# Reading the interface between a minibinder and a NmrA-like protein

The target was a NmrA-like domain-containing protein from leotiomyceta: MSGTLWYPVYKLKLTLTIQDPDMPSPRYHTVVFVQTNEDGKGGGVKFHVTGDIVTGMHYESTPYDNPDMEPTLFSKELIGSTKAADFLPQWDAVLETLQPPPKQKAFNTKTMRTEPVKSWDPLTFYQPGDKRQPLIKCTEWIEEQAIPILMKNGLIATEAK

The starting design was a minibinder of 80 residues: NNDNFDDEYYEEFDFDELDEIFRDLIKTLLFAKKKLGRKLTGKDLVETTKKFIKKKGYSRSLFRHIKAQFIPLKKYVNEQ

This is the structural model for those sequences.
């Protein structure tokens, strides 16, 4: 009996210890996890952006142990499945087409504080009363860009296999 | 070693700590300008910042955060 091997795909949220005062709390680190179980212990690969919005974030895929063992795990949501034959290079190829969250904060030498940037060229900062652009970090990138493009490319199937 | 600028963090960033570091760095850069008797070049910023990080015992990854701000820091210091 020929069978296509499928891996379950989860969205994970991990608790954070440091707040960003310019974003609504609570904030979580959000990743996509594909459980290949190649280690026999429920491990797999996580897909996320890392870094910060002062320097700009960057895309990363890396081995990850069973998330049930992660002390900071807040939630683990099954979002679909992926064919093992498509994994891993097609996932990286698709996700690498996305722009990671860019630099969004800079040091304001007038206030001597790191603040959200209104404009980069020239470098300007928000004043009281200005309409602010929302900041974009890992959760926004994963939920609004990464998961949708993976589904659009057929890399996450939402029906049970 | 006690800063939040190590390579293995996500989203998390202590901006109050970073702001204190930038304020201290600005004092260091102003003193460097005074010693040189001229405006600082980009090379001066790099060299002074590396010495600052080493002397204070900050993580080497802090250089990346400071480098991201070199243009406004250089402009500010040279205009003082």

The site lay mostly on the target's strands and loops. On one side, an acidic, aromatic loop near the binder's N-terminus ran past target L16, T17 and I18, with binder E11 forming a salt bridge to target R27. On the other, binder helices 1 and 3 met a patch built from target F107, M112, R113 and T114. A target loop carrying D52, V54 and T55 touched both the binder's loop and its helices.

All structures and binding effects described here were computed, and none was tested by experiment. Each step made one or more substitutions in the current lead, the best design up to that point, and was compared with it.

## 1. Q69R

The substitution Q69R, in binder helix 3, gave a design predicted to bind far worse than the start. Q69 had rested against target A106 and F107 and made a hydrogen bond to the backbone of F107.

With arginine, the binder could not be placed reliably, so there were no new contacts to inspect. A backbone partner demands a particular distance and angle, which the longer, charged side chain may have been unable to meet. The starting design remained the current lead.

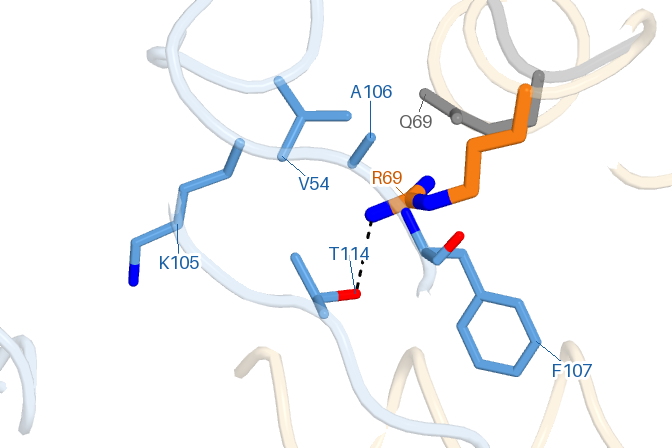
Binder substitution Q69R is shown with the old side chain in gray, the new one in orange, and target V54, K105, A106, F107 and T114 in blue. These views use one predicted model apiece and draw its polar contacts as dashes; the text counts only contacts that most of the models share.

## 2. L18F

With L18F in helix 1, the binder was predicted to bind far better. Leucine had only grazed target V54 and T114. Phenylalanine grazed T114 alone, and nearby binder F15 lost its packing against target V54.

These contacts did not explain so large a gain. The bigger side chain might have filled space at the edge of the interface or steadied the helix. L18F was carried forward.

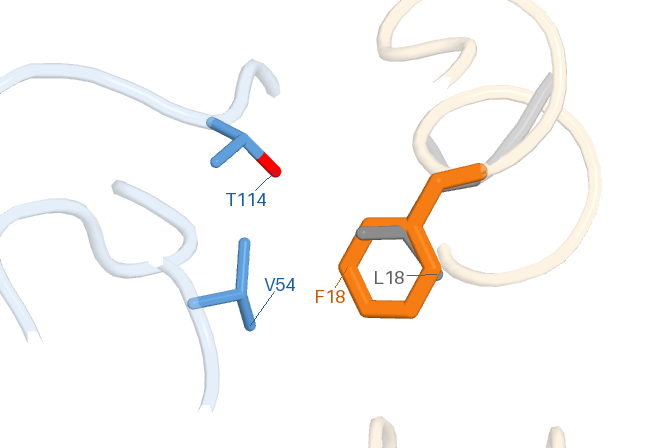
Binder substitution L18F is shown beside target V54 and T114.

## 3. D19G

Next came D19G, also in helix 1, and the variant was predicted to bind far worse. Binder D19 had packed against target F107, R113 and T114, and had hydrogen-bonded to both the side chain and the backbone of T114.

The glycine variant yielded no trustworthy model of the complex. Glycine has no side chain to make those bonds and also tends to destabilize helices, so both effects could have contributed. D19 was kept.

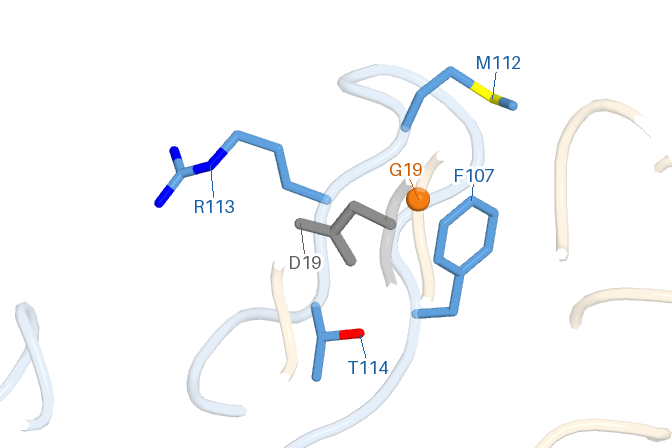
Binder substitution D19G is shown with target F107, M112, R113 and T114.

## 4. F22L

One turn further along helix 1, F22L produced a design predicted to bind better. Both the old ring and the new leucine lay against target F107, so the local hydrophobic contact survived.

The differences appeared elsewhere. Binder F15 and F18 both gained packing against target V54, and the backbone of binder D7 formed a hydrogen bond to target T50, while binder D14 left target I18. The smaller side chain may have let the helix settle more favorably. F22L joined L18F in the current lead.

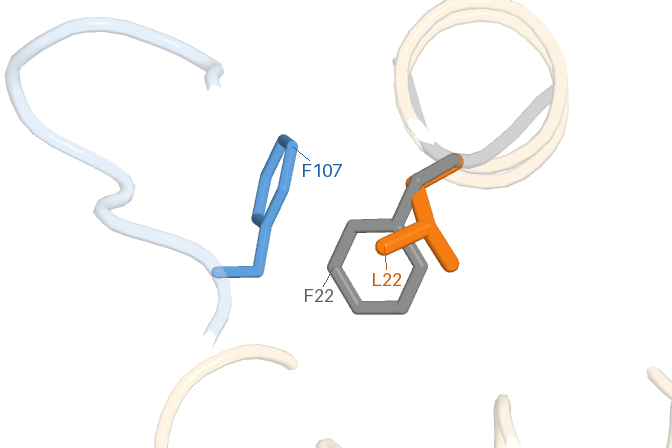
Binder substitution F22L is shown next to target F107.

## 5. E8S

Predicted binding was about the same after E8S in the binder's loop. Glutamate had only brushed target T50, and serine had no consistent partner.

Binder D7 lost its backbone bond to target T50, and binder Y10 lost its hydrogen bond to target K46 and its packing against target H48. The loop apparently could rearrange at little cost. The current lead stayed as it was.

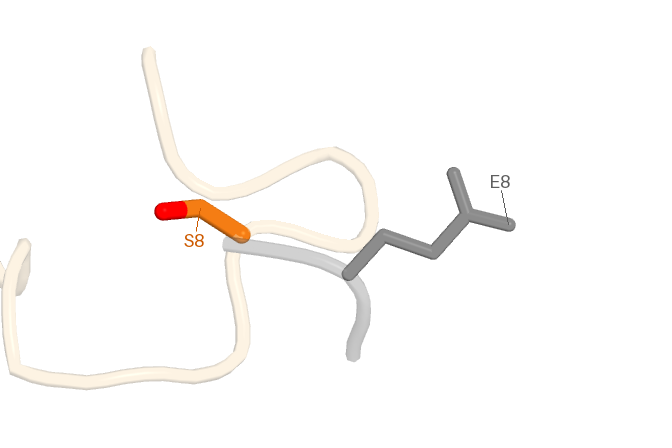
Binder substitution E8S is shown with the old binder superimposed on the new pose and no target residue near enough to draw.

## 6. F13K

The loop variant F13K was predicted to bind far worse. Binder F13 had lain against target D52 and V54, whereas lysine kept only D52. Binder F18 also lost target V54, binder F15 lost target K105, and the backbone bond from binder D7 to target T50 disappeared.

A lysine beside an aspartate might look attractive, but no salt bridge appeared. The ring probably helped organize a hydrophobic cluster around target V54, a job that suits a flexible, charged side chain poorly. F13 was retained.

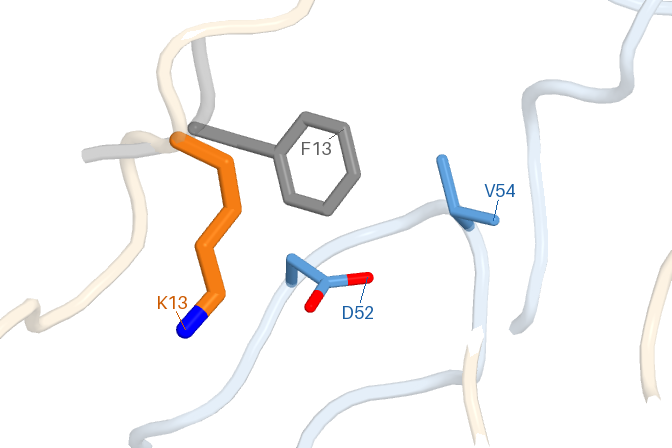
Binder substitution F13K is shown with target D52 and V54.

## 7. F18V

Back in helix 1, F18V left the design predicted to bind worse. In the current lead, binder F18 packed against target V54, but valine made no lasting contact with the target.

The loop shifted too. Binder E8 gained a salt bridge to target K46 and a hydrogen bond to target H48, replacing the contacts of binder Y10 there, and binder Y9 met target G51. These gains did not compensate. Together with step 2, the result suggested that position 18 benefited from a large ring, since phenylalanine outranked both smaller aliphatic residues. F18 stayed.

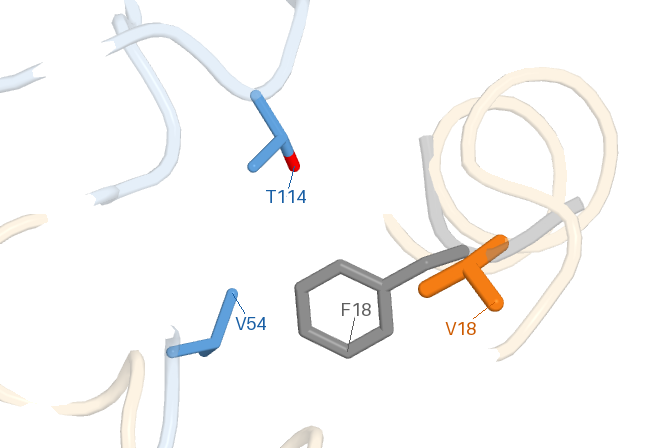
Binder substitution F18V is shown beside target V54 and T114.

## 8. Y10Q

The loop substitution Y10Q made little difference to predicted binding. Tyrosine had packed against target H29 and H48 and hydrogen-bonded to target K46, while glutamine only skimmed target T50 and G51.

The backbone bond to target T50 passed from binder D7 to binder E8. Binder D14 regained target I18, and binder E11 lost its bond to the backbone of target C138. The new contacts may have offset the losses, making a neutral polar residue tolerable here. The substitution was not adopted.

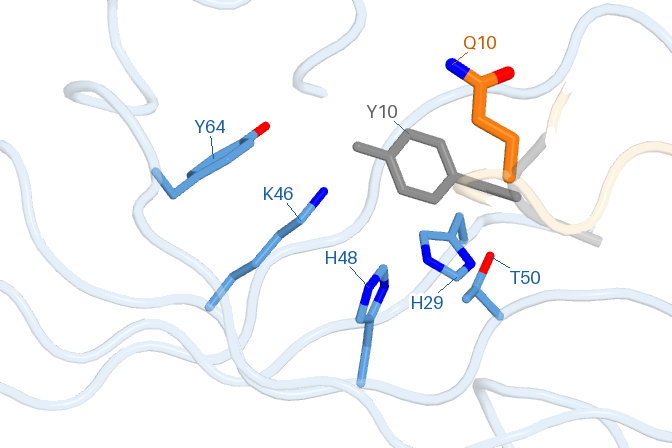
Binder substitution Y10Q is shown among target H29, K46, H48, T50 and Y64.

## 9. Y76F

A design carrying Y76F in helix 3 was predicted to bind about as well as the current lead. Either ring sat against target T109 and M112, which suggested that the tyrosine hydroxyl added little.

Elsewhere, binder Y10 gained target L14 and binder D14 gained target I18, while binder F18 lost target V54. With no net advantage, Y76 was left in place.

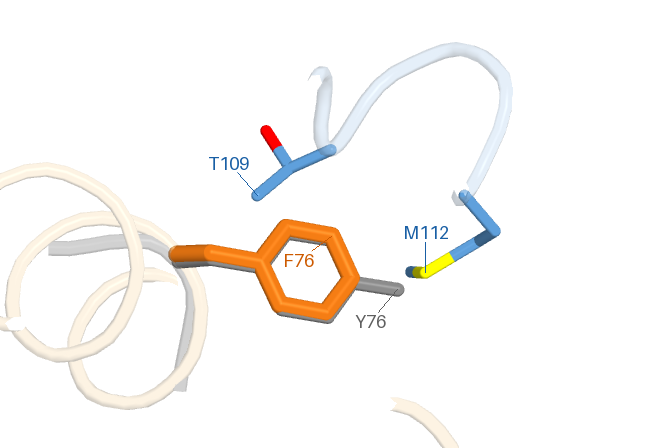
Binder substitution Y76F is shown with target T109 and M112.

## 10. E12R and P72A

This step paired E12R in the loop with P72A in helix 3, and predicted binding was essentially unchanged. Binder E12 had packed against target L16 and I18 and hydrogen-bonded to the side chain and backbone of target T17. Arginine made only glancing contact with I18. Binder P72 had rested on target L123, whereas alanine just reached target T109.

The visible losses did not account for the neutral outcome. New packing of binder Y10 against target T50 and binder D14 against target I18 may have helped, or one substitution may have masked the other. Neither was carried forward.

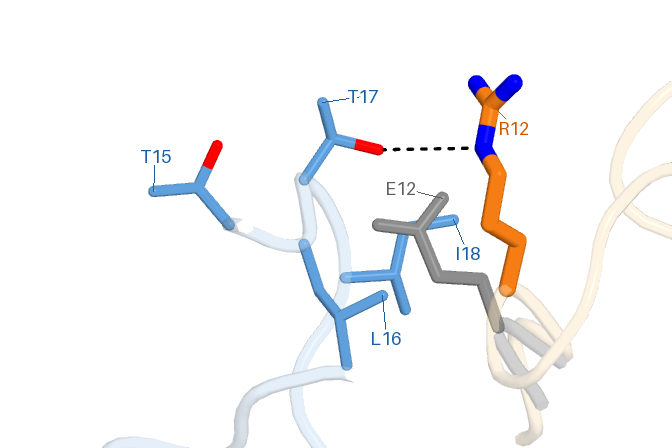
Binder substitution E12R is shown alongside target T15, L16, T17 and I18.

## 11. D19A and L73M

When D19A in helix 1 was combined with L73M in helix 3, the design was predicted to bind far worse. Alanine still touched target F107 and R113 but lost the packing and hydrogen bonds to target T114. Binder L73 had leaned on target F107, and methionine found no stable partner.

The damage could not be assigned to either substitution alone. Still, alanine favors helices, so this result and step 3 were both consistent with a need for the aspartate's hydrogen bonds, beyond any effect on helix stability. Both substitutions were dropped.

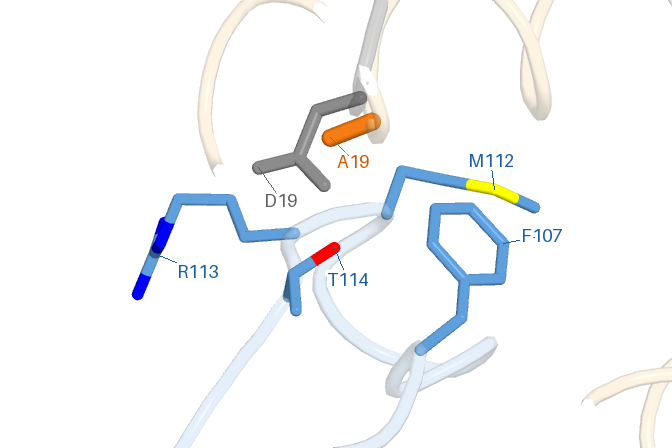
Binder substitution D19A is shown with target F107, M112, R113 and T114.

## 12. R64V

Predicted binding held roughly level with R64V in helix 3. Arginine and valine each made only marginal contact with target T55, and binder D7 lost its backbone bond to target T50.

Exchanging a long, charged side chain for a short, nonpolar one with so little effect suggested a peripheral position. The current lead kept R64.

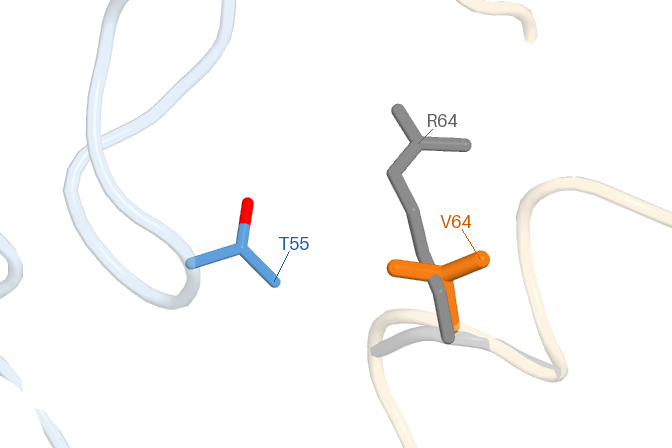
Binder substitution R64V is shown near target T55.

## 13. D3F and E8S

With both D3F and E8S in its loop, the binder was predicted to bind better. Binder D3 had made no persistent contact, but phenylalanine packed against target I18, giving that nonpolar side chain a matching partner. Position 8 gave up its faint contact with target T50.

Binder Y9 gained packing against target L16 and a hydrogen bond to target T72, and binder Y10 reached target L14, although binder D7 lost its bond to target T50. E8S alone had been neutral on the same lead in step 5, so D3F was the likely source of the gain, though it may have depended on the serine. Both entered the current lead.

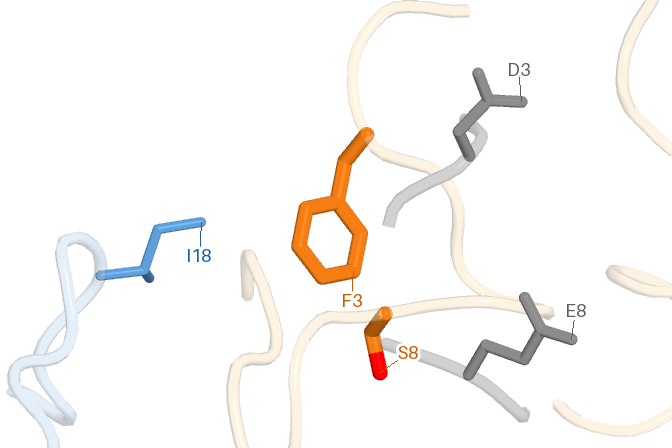
Binder substitutions D3F and E8S are shown with target I18, the old binder superimposed on the new pose.

## 14. Y9F

Y9F, in the loop, was predicted to leave binding much as it was. Phenylalanine preserved the packing against target L16 but, lacking a hydroxyl, lost the hydrogen bond to target T72.

That bond seemed to contribute little, as is common for surface hydrogen bonds that compete with water. Y9 was kept.

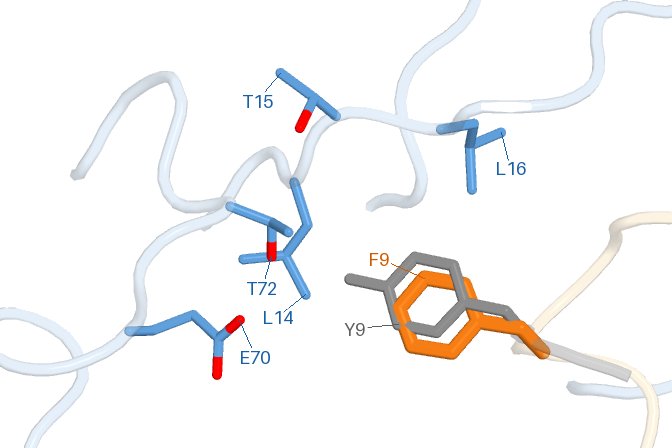
Binder substitution Y9F is shown with target L14, T15, L16, E70 and T72.

## 15. Y10D

At the neighboring loop position, Y10D gave a variant predicted to bind worse. Tyrosine had packed against target L14, H29 and H48 and hydrogen-bonded to target K46, while its backbone bonded to target T50 and G51. Aspartate kept the G51 bond but lay against target M57 and C138, bonding to the backbone of C138.

Binder E11 lost its own bond to that backbone, binder F3 left target I18, and binder Y9 lost its bond to target T72, though a few packing contacts formed elsewhere. Because glutamine had been tolerated in an earlier lead, losing the ring was probably not the whole cause. The short, charged aspartate may have drawn the loop into a less favorable arrangement. Y10 was retained.

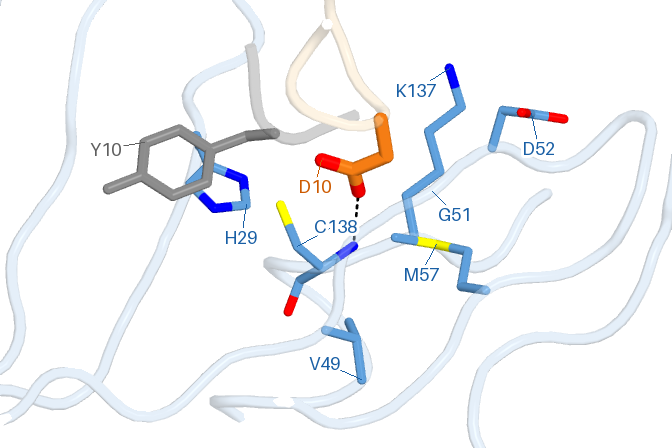
Binder substitution Y10D is shown with target residues including H29, G51, M57 and C138, the old binder superimposed on the new pose.

## The resulting design

The best design overall came from step 13 and carried D3F, E8S, L18F and F22L: NNFNFDDSYYEEFDFDEFDEILRDLIKTLLFAKKKLGRKLTGKDLVETTKKFIKKKGYSRSLFRHIKAQFIPLKKYVNEQ

It was predicted to bind far better than the start, and its interface was modeled with confidence.

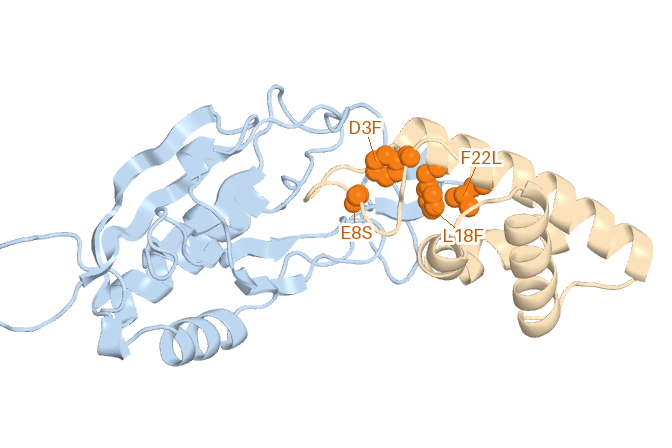
The whole final complex is shown with the target in pale blue, the binder in pale orange, and the side chains changed by D3F, E8S, L18F and F22L as orange spheres.

## What this target wants from a binder

The predictions favored well-placed polar groups surrounded by hydrophobic packing. On the helices, that meant aspartate at binder position 19 to bond with target T114 and glutamine at position 69 to bond with the backbone of target F107. Binder L22, I26 and L73 packed around target F107, with leucine preferred to phenylalanine at 22. Near target V54, the predictions favored large aromatic side chains at binder positions 13 and 18, alongside F15.

In the binder's loop, the favored arrangement placed phenylalanine at position 3 against target I18 and kept position 10 uncharged. Binder E11 and H65 made polar contacts with target R27 and D52, respectively, but were never varied. Binder positions 8 and 64 tolerated the substitutions tried, and the hydroxyls of Y9 and Y76 appeared dispensable.

The binder changes to avoid, according to the predictions, were removing the carboxylate at 19, shrinking the ring at 18, and placing arginine at 69, lysine at 13 or aspartate at 10.